This site on thymidylate kinase from Neorickettsia poses a problem of mixed chemistry. Its helices and loops set greasy leucine and methionine side chains among charged groups and backbone atoms, so a nanobody has to cover the former without stranding the latter away from water.

The target sequence is: MFIVLEGIDGSGKSTQVKLLSKFLAKDGYPCVLTREPGGTSFAESLRSMILHDPIDPMARLLLIVSARVDHYNKVILPALKEGKVVVCDRFIYSTLAYQGYGDKIDLQTILDLHRLSGCLVEPDLTLLLLGSGHKKLGRDNFERMPREYLSNVCMGYEKIARMYPNIHVIKCMGVGRTSEEIVKIVQGKISEKQTSSCR

The starting nanobody is: QVQLQESGGGLVQAGGSLRLSCAASGNTSIIDIMGWYRQAPGKEREFVAGIYESRIKYADSVKGRFTISRDNAKNTVYLQMNSLKPEDTAVYYCAAENLRTFPPYWGQGTQVTVSS

Predicted starting complex, target first:
Amino acid sequence: MFIVLEGIDGSGKSTQVKLLSKFLAKDGYPCVLTREPGGTSFAESLRSMILHDPIDPMARLLLIVSARVDHYNKVILPALKEGKVVVCDRFIYSTLAYQGYGDKIDLQTILDLHRLSGCLVEPDLTLLLLGSGHKKLGRDNFERMPREYLSNVCMGYEKIARMYPNIHVIKCMGVGRTSEEIVKIVQGKISEKQTSSCR
Amino acid sequence: QVQLQESGGGLVQAGGSLRLSCAASGNTSIIDIMGWYRQAPGKEREFVAGIYESRIKYADSVKGRFTISRDNAKNTVYLQMNSLKPEDTAVYYCAAENLRTFPPYWGQGTQVTVSS
């Protein structure tokens, strides 16, 4: 089961990733916790350049896709084939939001790059955390962008949520309540997949 | 410019059915997403169902009772509403979206009233 968490920085995403992973381990589900850009030695070596270097938006997109191809083939796909639950901090919808709606790269171009590279994969479940964002400034190129850019990314996430039925939008209501809602959705999805695969 | 015209609303008893239609006209080639929203008195507008390409999404409150479909030849989207409940009472709005532009195009809405 492939689970992705999405949202801008300051949405509480990293905290919720850890809490979900802890819940899955407690409930006896074999789980791989990973992140993007990153998750392999190669993909982690690209992470600083992707997040911090002042590079052309198309060049950044190609670095992201390169990192994702390696990560998917070496970590995500093998774990899924072993029947593990994968919890991934960001995936393709981050690229649609930031590179597509933020940087204004053509959405079909982004999707075609993923298709041609063999990593155009829909998660079983995406948890999109929409919240107050922007409480911290200045850690990477995305966090330092003008308010218009970040507004476009947030509006882009909302539109992406209307495009893909695997996306559940989560209103952040504090750490504990948000975690309870996430756990409820994940439990429902696990139950749904078990019954559907038997028919 | 895209224009949306809803039809099919009305008064129905609980457990009944209605079929809403939304016909799109104007520059329909720019429409990528079509869907239905609803707004009950004193509440915010909420998502009901949507179509993007072959993907269909439903709000949890309507899954298994409502069915969205599209007739591309007529540029029309439908909402078949079965097993209606008083809680489904609202103004139902059709929406059409282009992937790049904001805000969505909206219809004028059609009233659905479910009596107990």

All structures and outcomes here are computed rather than measured, with each effect on binding judged by a model's score for the interface. Numbering runs sequentially along each chain and follows no antibody scheme. Every replacement is made in the binder, on the running best, which at first is the starting design.

Problem: What happens on changing tyrosine 52 to asparagine in the CDR2 loop?

Solution: The replacement is predicted to be very harmful. Tyr52 rests against the target's Met163, whereas the variant cannot be placed with confidence. A small polar amide is probably a poor substitute for a ring against methionine.

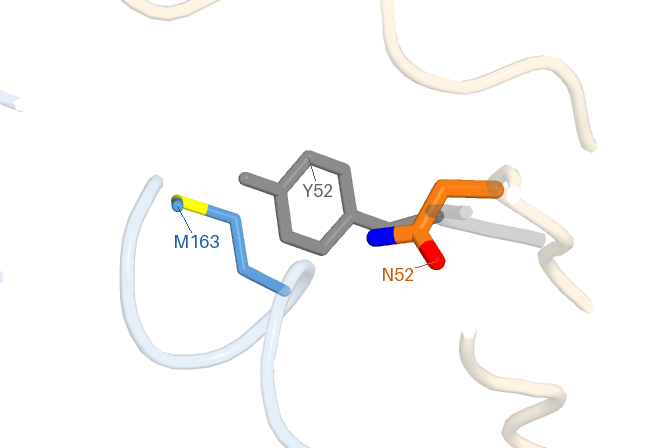
Tyrosine 52 to asparagine, overlaid on the earlier pose near Met163, with the old side chain gray, the new one orange and target residues blue. Only one of the repeated predictions is pictured each time, with dashes for its possible hydrogen bonds; the text counts only contacts that most of the models share.

Problem: How does phenylalanine 102 to tryptophan, in CDR3, fare?

Solution: The modelled interaction gets stronger, and this variant becomes the running best. Phe102 lies against the target's helical Met155 and Lys159. Tryptophan keeps those contacts and also reaches the target's Tyr101, suggesting that its larger ring covers surface that phenylalanine leaves open.

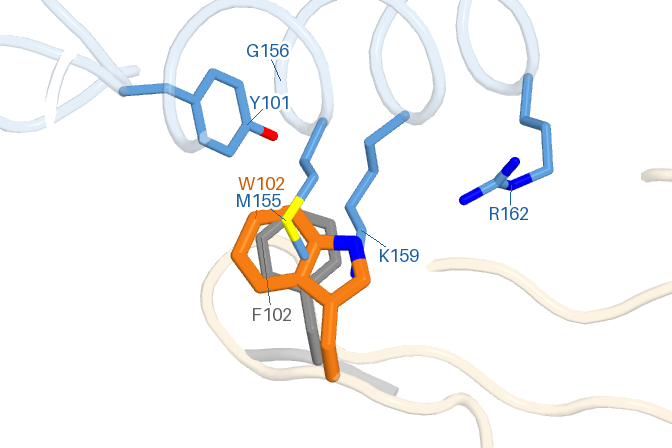
Phenylalanine 102 to tryptophan, with target Tyr101, Met155 and Lys159.

Problem: With Trp102 in place, what does arginine 100 to histidine do in CDR3?

Solution: It is inferior by the score, so arginine stays. Arg100 hydrogen-bonds to the backbone of the target's Gly100 and Ile105 and leans on its Leu107. Histidine retains only the Leu107 contact, apparently giving up the polar bonds with nothing in return.

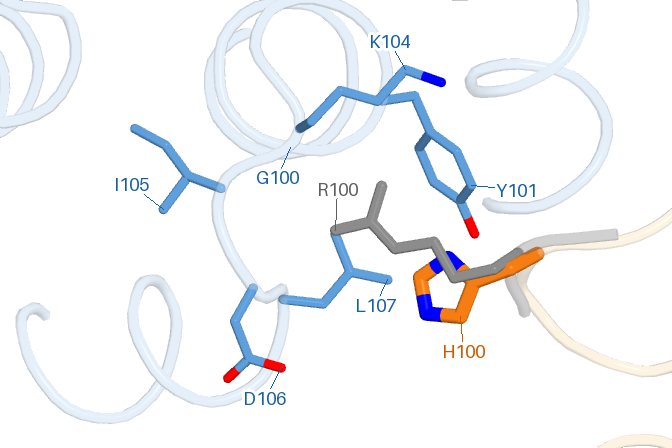
Arginine 100 to histidine, with target Gly100, Ile105 and Leu107.

Problem: What follows from arginine 55 to serine in CDR2?

Solution: The modelled interaction gets much weaker. Arg55 forms a salt bridge with the target's Glu122 and lies along its Tyr164 and Pro165. Short, uncharged serine instead bonds to the backbone of target Met163.

The rest of the interface shifts too. The binder's Tyr37 and Phe47 meet target Arg162, and its Glu44 pairs with target Lys171, but its CDR3 loses packing against target Leu107 and Tyr101. The new framework contacts do not seem to make up for these losses.

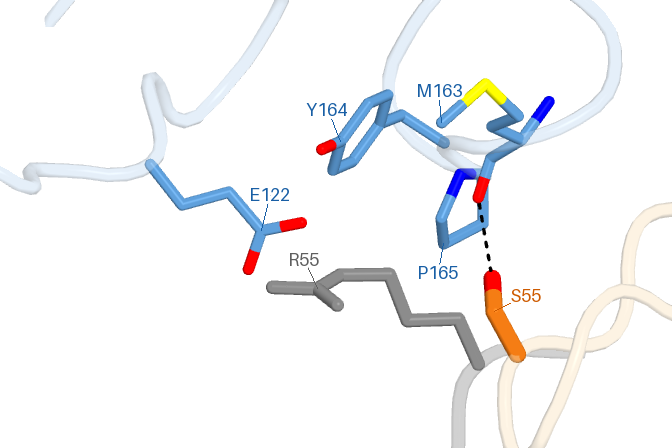
Arginine 55 to serine, with target Glu122, Met163, Tyr164 and Pro165.

Problem: What is the effect of tyrosine 52 to aspartate?

Solution: This variant is far inferior by the score. The tyrosine's contact with target Met163 gives way to an uncertain binding arrangement. A carboxylate is costly to remove from water, and methionine offers no charge to repay it, which may be the reason.

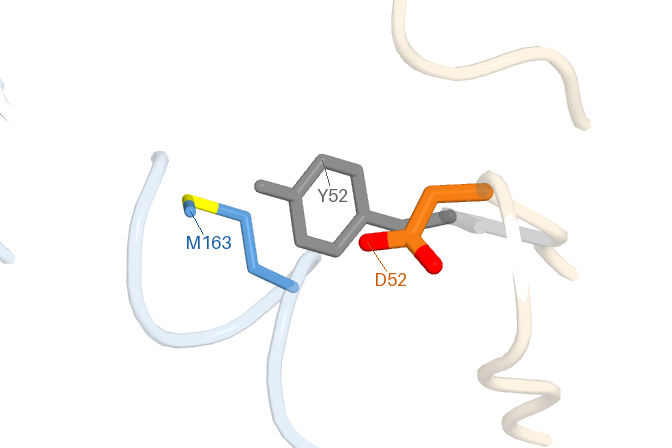
Tyrosine 52 to aspartate, overlaid on the earlier pose near target Met163.

Problem: How does arginine 100 to tyrosine compare with the running best?

Solution: It is predicted to be strongly harmful. Tyrosine still touches the target's Leu107 and bonds to that residue's backbone, but arginine's bonds to target Gly100 and Ile105 disappear. A bulky, rigid ring may fit this loop poorly, although the contacts alone do not explain so large a drop.

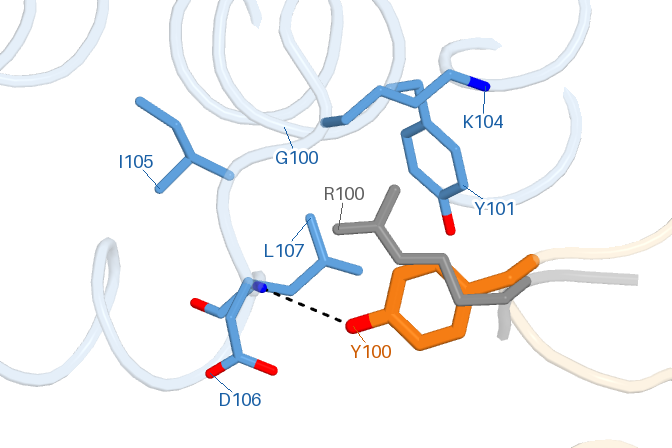
Arginine 100 to tyrosine, with target Gly100, Ile105 and Leu107.

Problem: What comes of leucine 99 to tyrosine in CDR3?

Solution: The modelled interaction becomes far weaker. Leu99 nestles against the target's Leu107 and Met163 while its backbone bonds to target Tyr101. With tyrosine, no reliable pose emerges, perhaps because a long, flat ring cannot settle where branched leucine does.

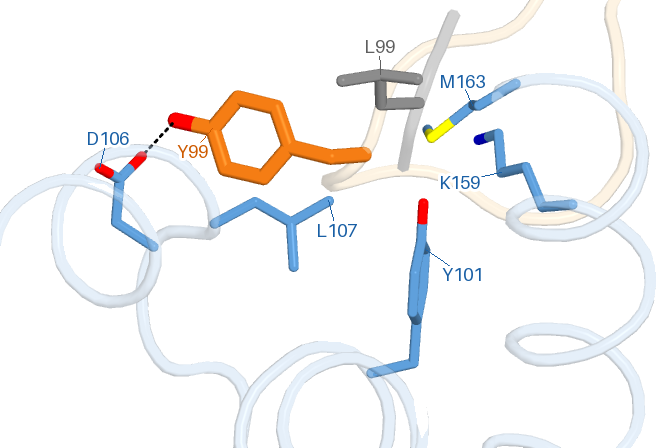
Leucine 99 to tyrosine, with target Tyr101, Leu107 and Met163.

Problem: And tyrosine 52 to proline?

Solution: By the score, it is greatly inferior. Proline removes the ring that meets target Met163, and the model cannot settle on a complex. Though nonpolar, proline has little reach and constrains the backbone, so it may also distort CDR2.

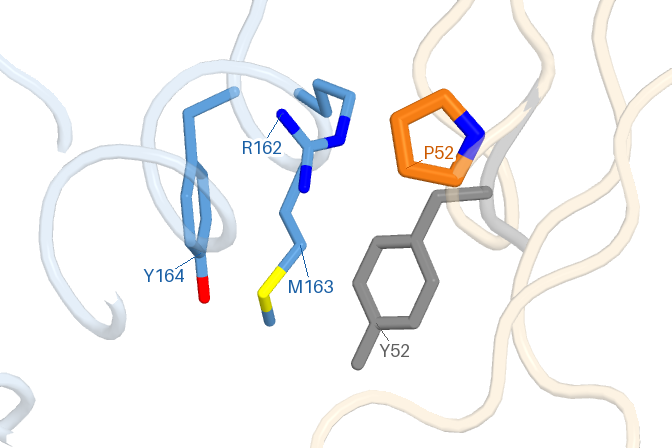
Tyrosine 52 to proline, overlaid on the earlier pose near target Arg162, Met163 and Tyr164.

Problem: Where does arginine 100 to asparagine lead?

Solution: The modelled interaction gets much stronger, making this the running best, with Trp102 retained. In place of arginine's bonds to target Gly100 and Ile105, asparagine sits against the target's Asp106 and hydrogen-bonds to it and to the backbone of target Leu107. A compact amide, able to donate and accept hydrogen bonds, seems well matched to this loop.

Elsewhere, the binder's Tyr37 bonds to target Arg162, its Phe47 rests on that arginine, and its Tyr52 reaches target Tyr164. Binder Glu97 stops packing against Arg162 but keeps the salt bridge. Part of the gain may come from this wider adjustment.

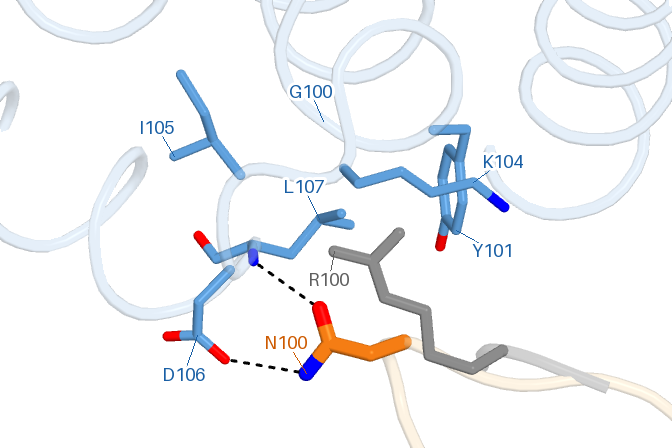
Arginine 100 to asparagine, with target Gly100, Ile105, Asp106 and Leu107.

Problem: With Asn100 and Trp102 carried forward, how does tyrosine 52 to leucine perform?

Solution: The prediction is that it is very harmful. Tyr52 now spans the target's Met163 and Tyr164, but leucine touches only Met163, and the binder's Lys57 loses contact with target Pro165. Being greasy appears insufficient here, and the ring's breadth probably matters.

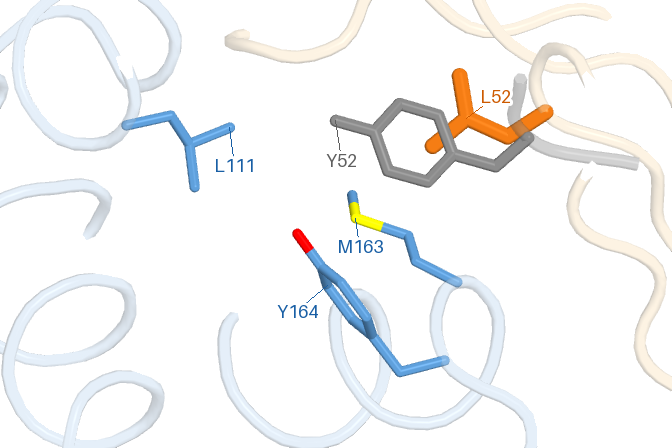
Tyrosine 52 to leucine, with target Met163 and Tyr164.

Problem: What does lysine 57 to arginine do in CDR2?

Solution: It makes the modelled interaction much weaker. Lys57 bonds to the backbone of the target's Ala161, Tyr164 and Ile167 and lies against its Arg162 and Pro165. Arginine loses the Tyr164 bond and the Pro165 contact. The charge is unchanged, so shape is the likely cause: lysine's compact tip can sit among backbone oxygens that a flat guanidinium group fits less well.

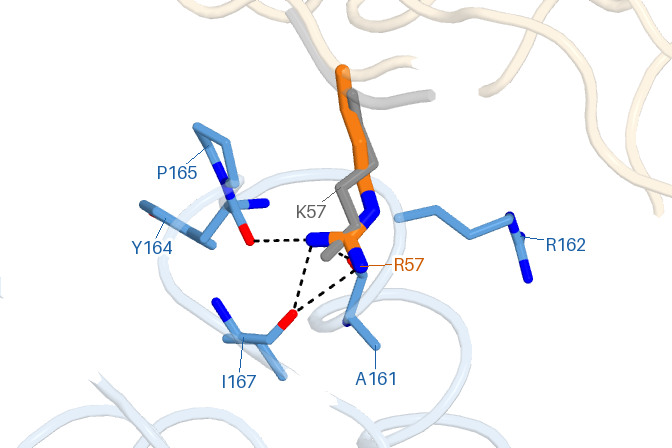
Lysine 57 to arginine, with target Ala161, Tyr164, Pro165 and Ile167.

Problem: How does leucine 99 to phenylalanine turn out?

Solution: It is far inferior by the score. Phenylalanine preserves leucine's backbone bonds to target Tyr101 and Lys159 and its packing on target Leu107 and Met163, and adds target Leu111. The binder's Glu97 and Asn100 also gain packing, on target Lys159 and Leu107 respectively. These contacts do not explain the result, though together with the tyrosine variant it suggests that an aromatic ring crowds this spot.

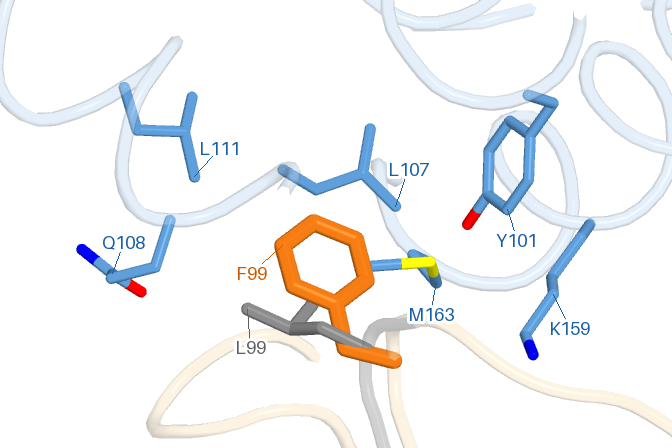
Leucine 99 to phenylalanine, with target Leu107, Leu111 and Met163.

Problem: What results from asparagine 100 to aspartate?

Solution: This replacement is predicted to do great harm. Asparagine's bonds to target Asp106 and Leu107 vanish, and aspartate finds no lasting partner. The binder's Ile33, Tyr52 and Lys57 also lose packing on target Met163, Tyr164 and Arg162, respectively. Aspartate has nearly the same shape, so the likely causes are the missing hydrogen-bond donor and repulsion from Asp106.

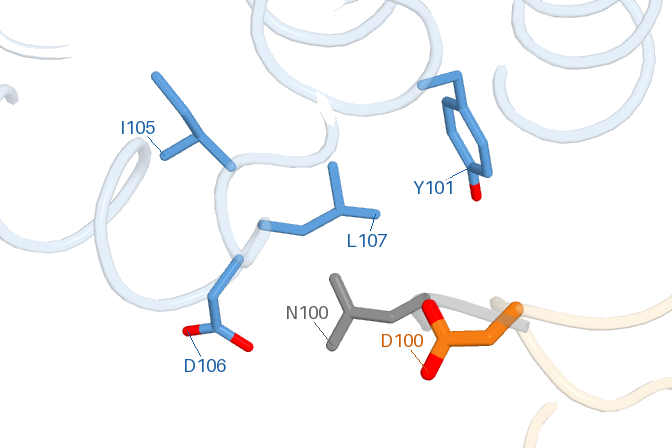
Asparagine 100 to aspartate, with target Asp106 and Leu107.

Problem: What about glutamate 97 to arginine in CDR3?

Solution: The modelled interaction weakens sharply. Glu97 forms salt bridges with the target's Lys159 and Arg162, while the variant has no dependable pose. Reversing the charge presumably turns that attraction into repulsion.

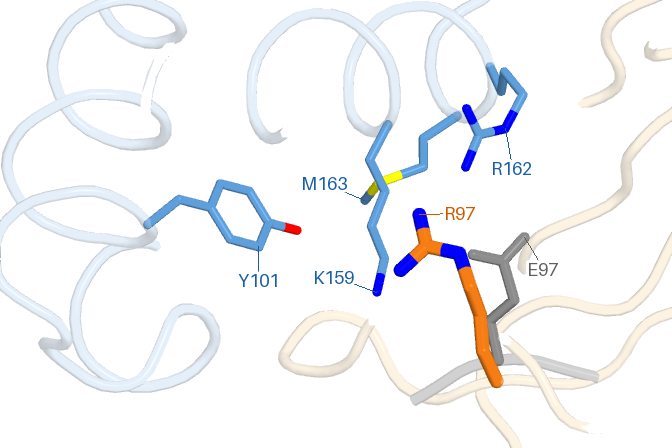
Glutamate 97 to arginine, overlaid on the earlier pose near target Lys159 and Arg162.

Problem: How does isoleucine 33 to phenylalanine, in CDR1, compare?

Solution: The variant is much inferior by the score. Either side chain touches the target's Met163, so the contacts leave the drop unexplained. The ring may be too bulky where the binder's Tyr52 and Leu99 converge on the same methionine.

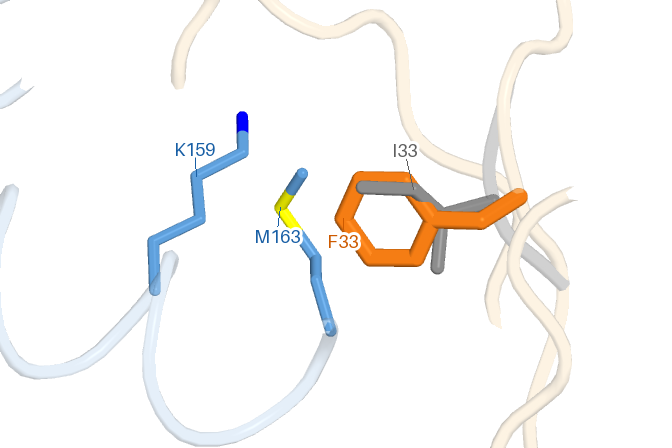
Isoleucine 33 to phenylalanine, with target Lys159 and Met163.

Problem: What is the effect of isoleucine 56 to lysine in CDR2?

Solution: It is predicted to be harmless but no real help, so the running best keeps isoleucine. Both side chains only graze the target's Pro165, which probably explains why such different chemistry matters so little.

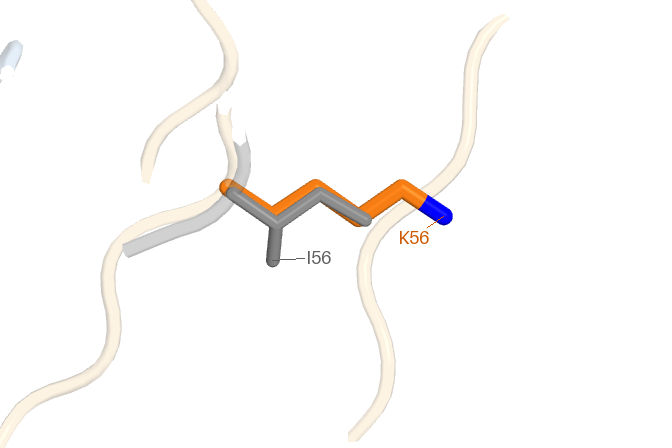
Isoleucine 56 to lysine, with no target residue near enough to be drawn.

Problem: What happens with lysine 57 to phenylalanine?

Solution: The modelled interaction gets far weaker. Phenylalanine's ring cannot reproduce lysine's bonds to the backbone of target Ala161, Tyr164 and Ile167, and the variant's placement is uncertain. As with arginine, the result points to a need for a compact, charged donor.

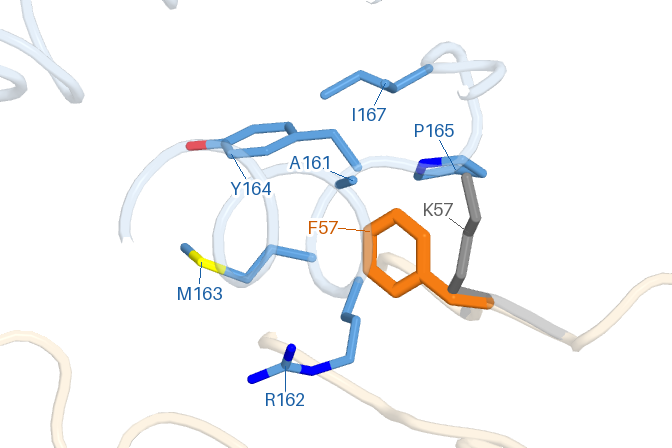
Lysine 57 to phenylalanine, overlaid on the earlier pose near target Ala161, Tyr164 and Ile167.

Problem: How does tyrosine 52 to glutamate fare?

Solution: It is predicted to be severely harmful. The ring spanning target Met163 and Tyr164 is gone, and no trustworthy arrangement is found. Glutamate reaches farther than aspartate, but probably brings the same unwelcome charge to a largely nonpolar patch.

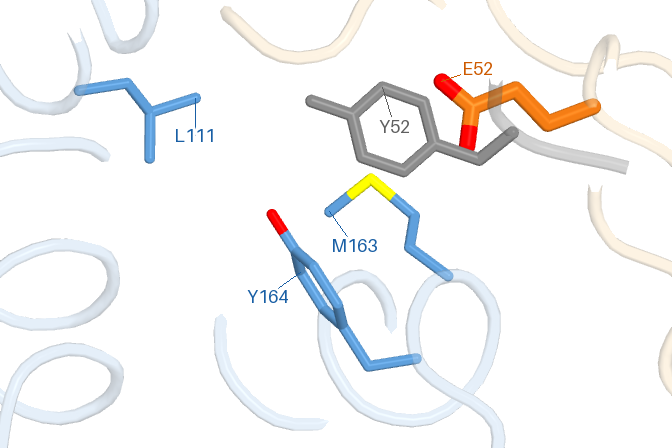
Tyrosine 52 to glutamate, overlaid near target Met163 and Tyr164.

The best design overall carries phenylalanine 102 to tryptophan and arginine 100 to asparagine. It is far superior to the start by the score, and its interface is predicted with confidence.

Its sequence is: QVQLQESGGGLVQAGGSLRLSCAASGNTSIIDIMGWYRQAPGKEREFVAGIYESRIKYADSVKGRFTISRDNAKNTVYLQMNSLKPEDTAVYYCAAENLNTWPPYWGQGTQVTVSS

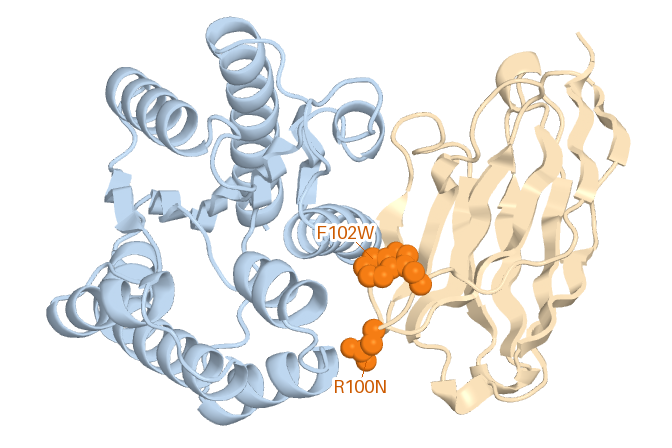
The final complex, with the target pale blue, the binder pale orange and the side chains that differ from the start as orange spheres.

The predictions favor a binder that gathers Ile33, Tyr52 and Leu99 around the target's Met163, with branched aliphatic side chains at 33 and 99 and a broad ring at 52. They favor tryptophan at binder position 102, spanning target Tyr101, Met155, Gly156 and Lys159, and a small neutral amide at 100, beside target Asp106.

Around these, the modelled interface relies on the binder's Glu97 facing target Lys159 and Arg162, its Arg55 facing target Glu122, and its Lys57 bonding to target backbone. Binder position 56 tolerates lysine. The predictions argue against aromatic rings at 33, 99 and 100, acids at 52 and 100, loss of the ring at 52, removal or reversal of the paired charges, and even arginine in place of Lys57.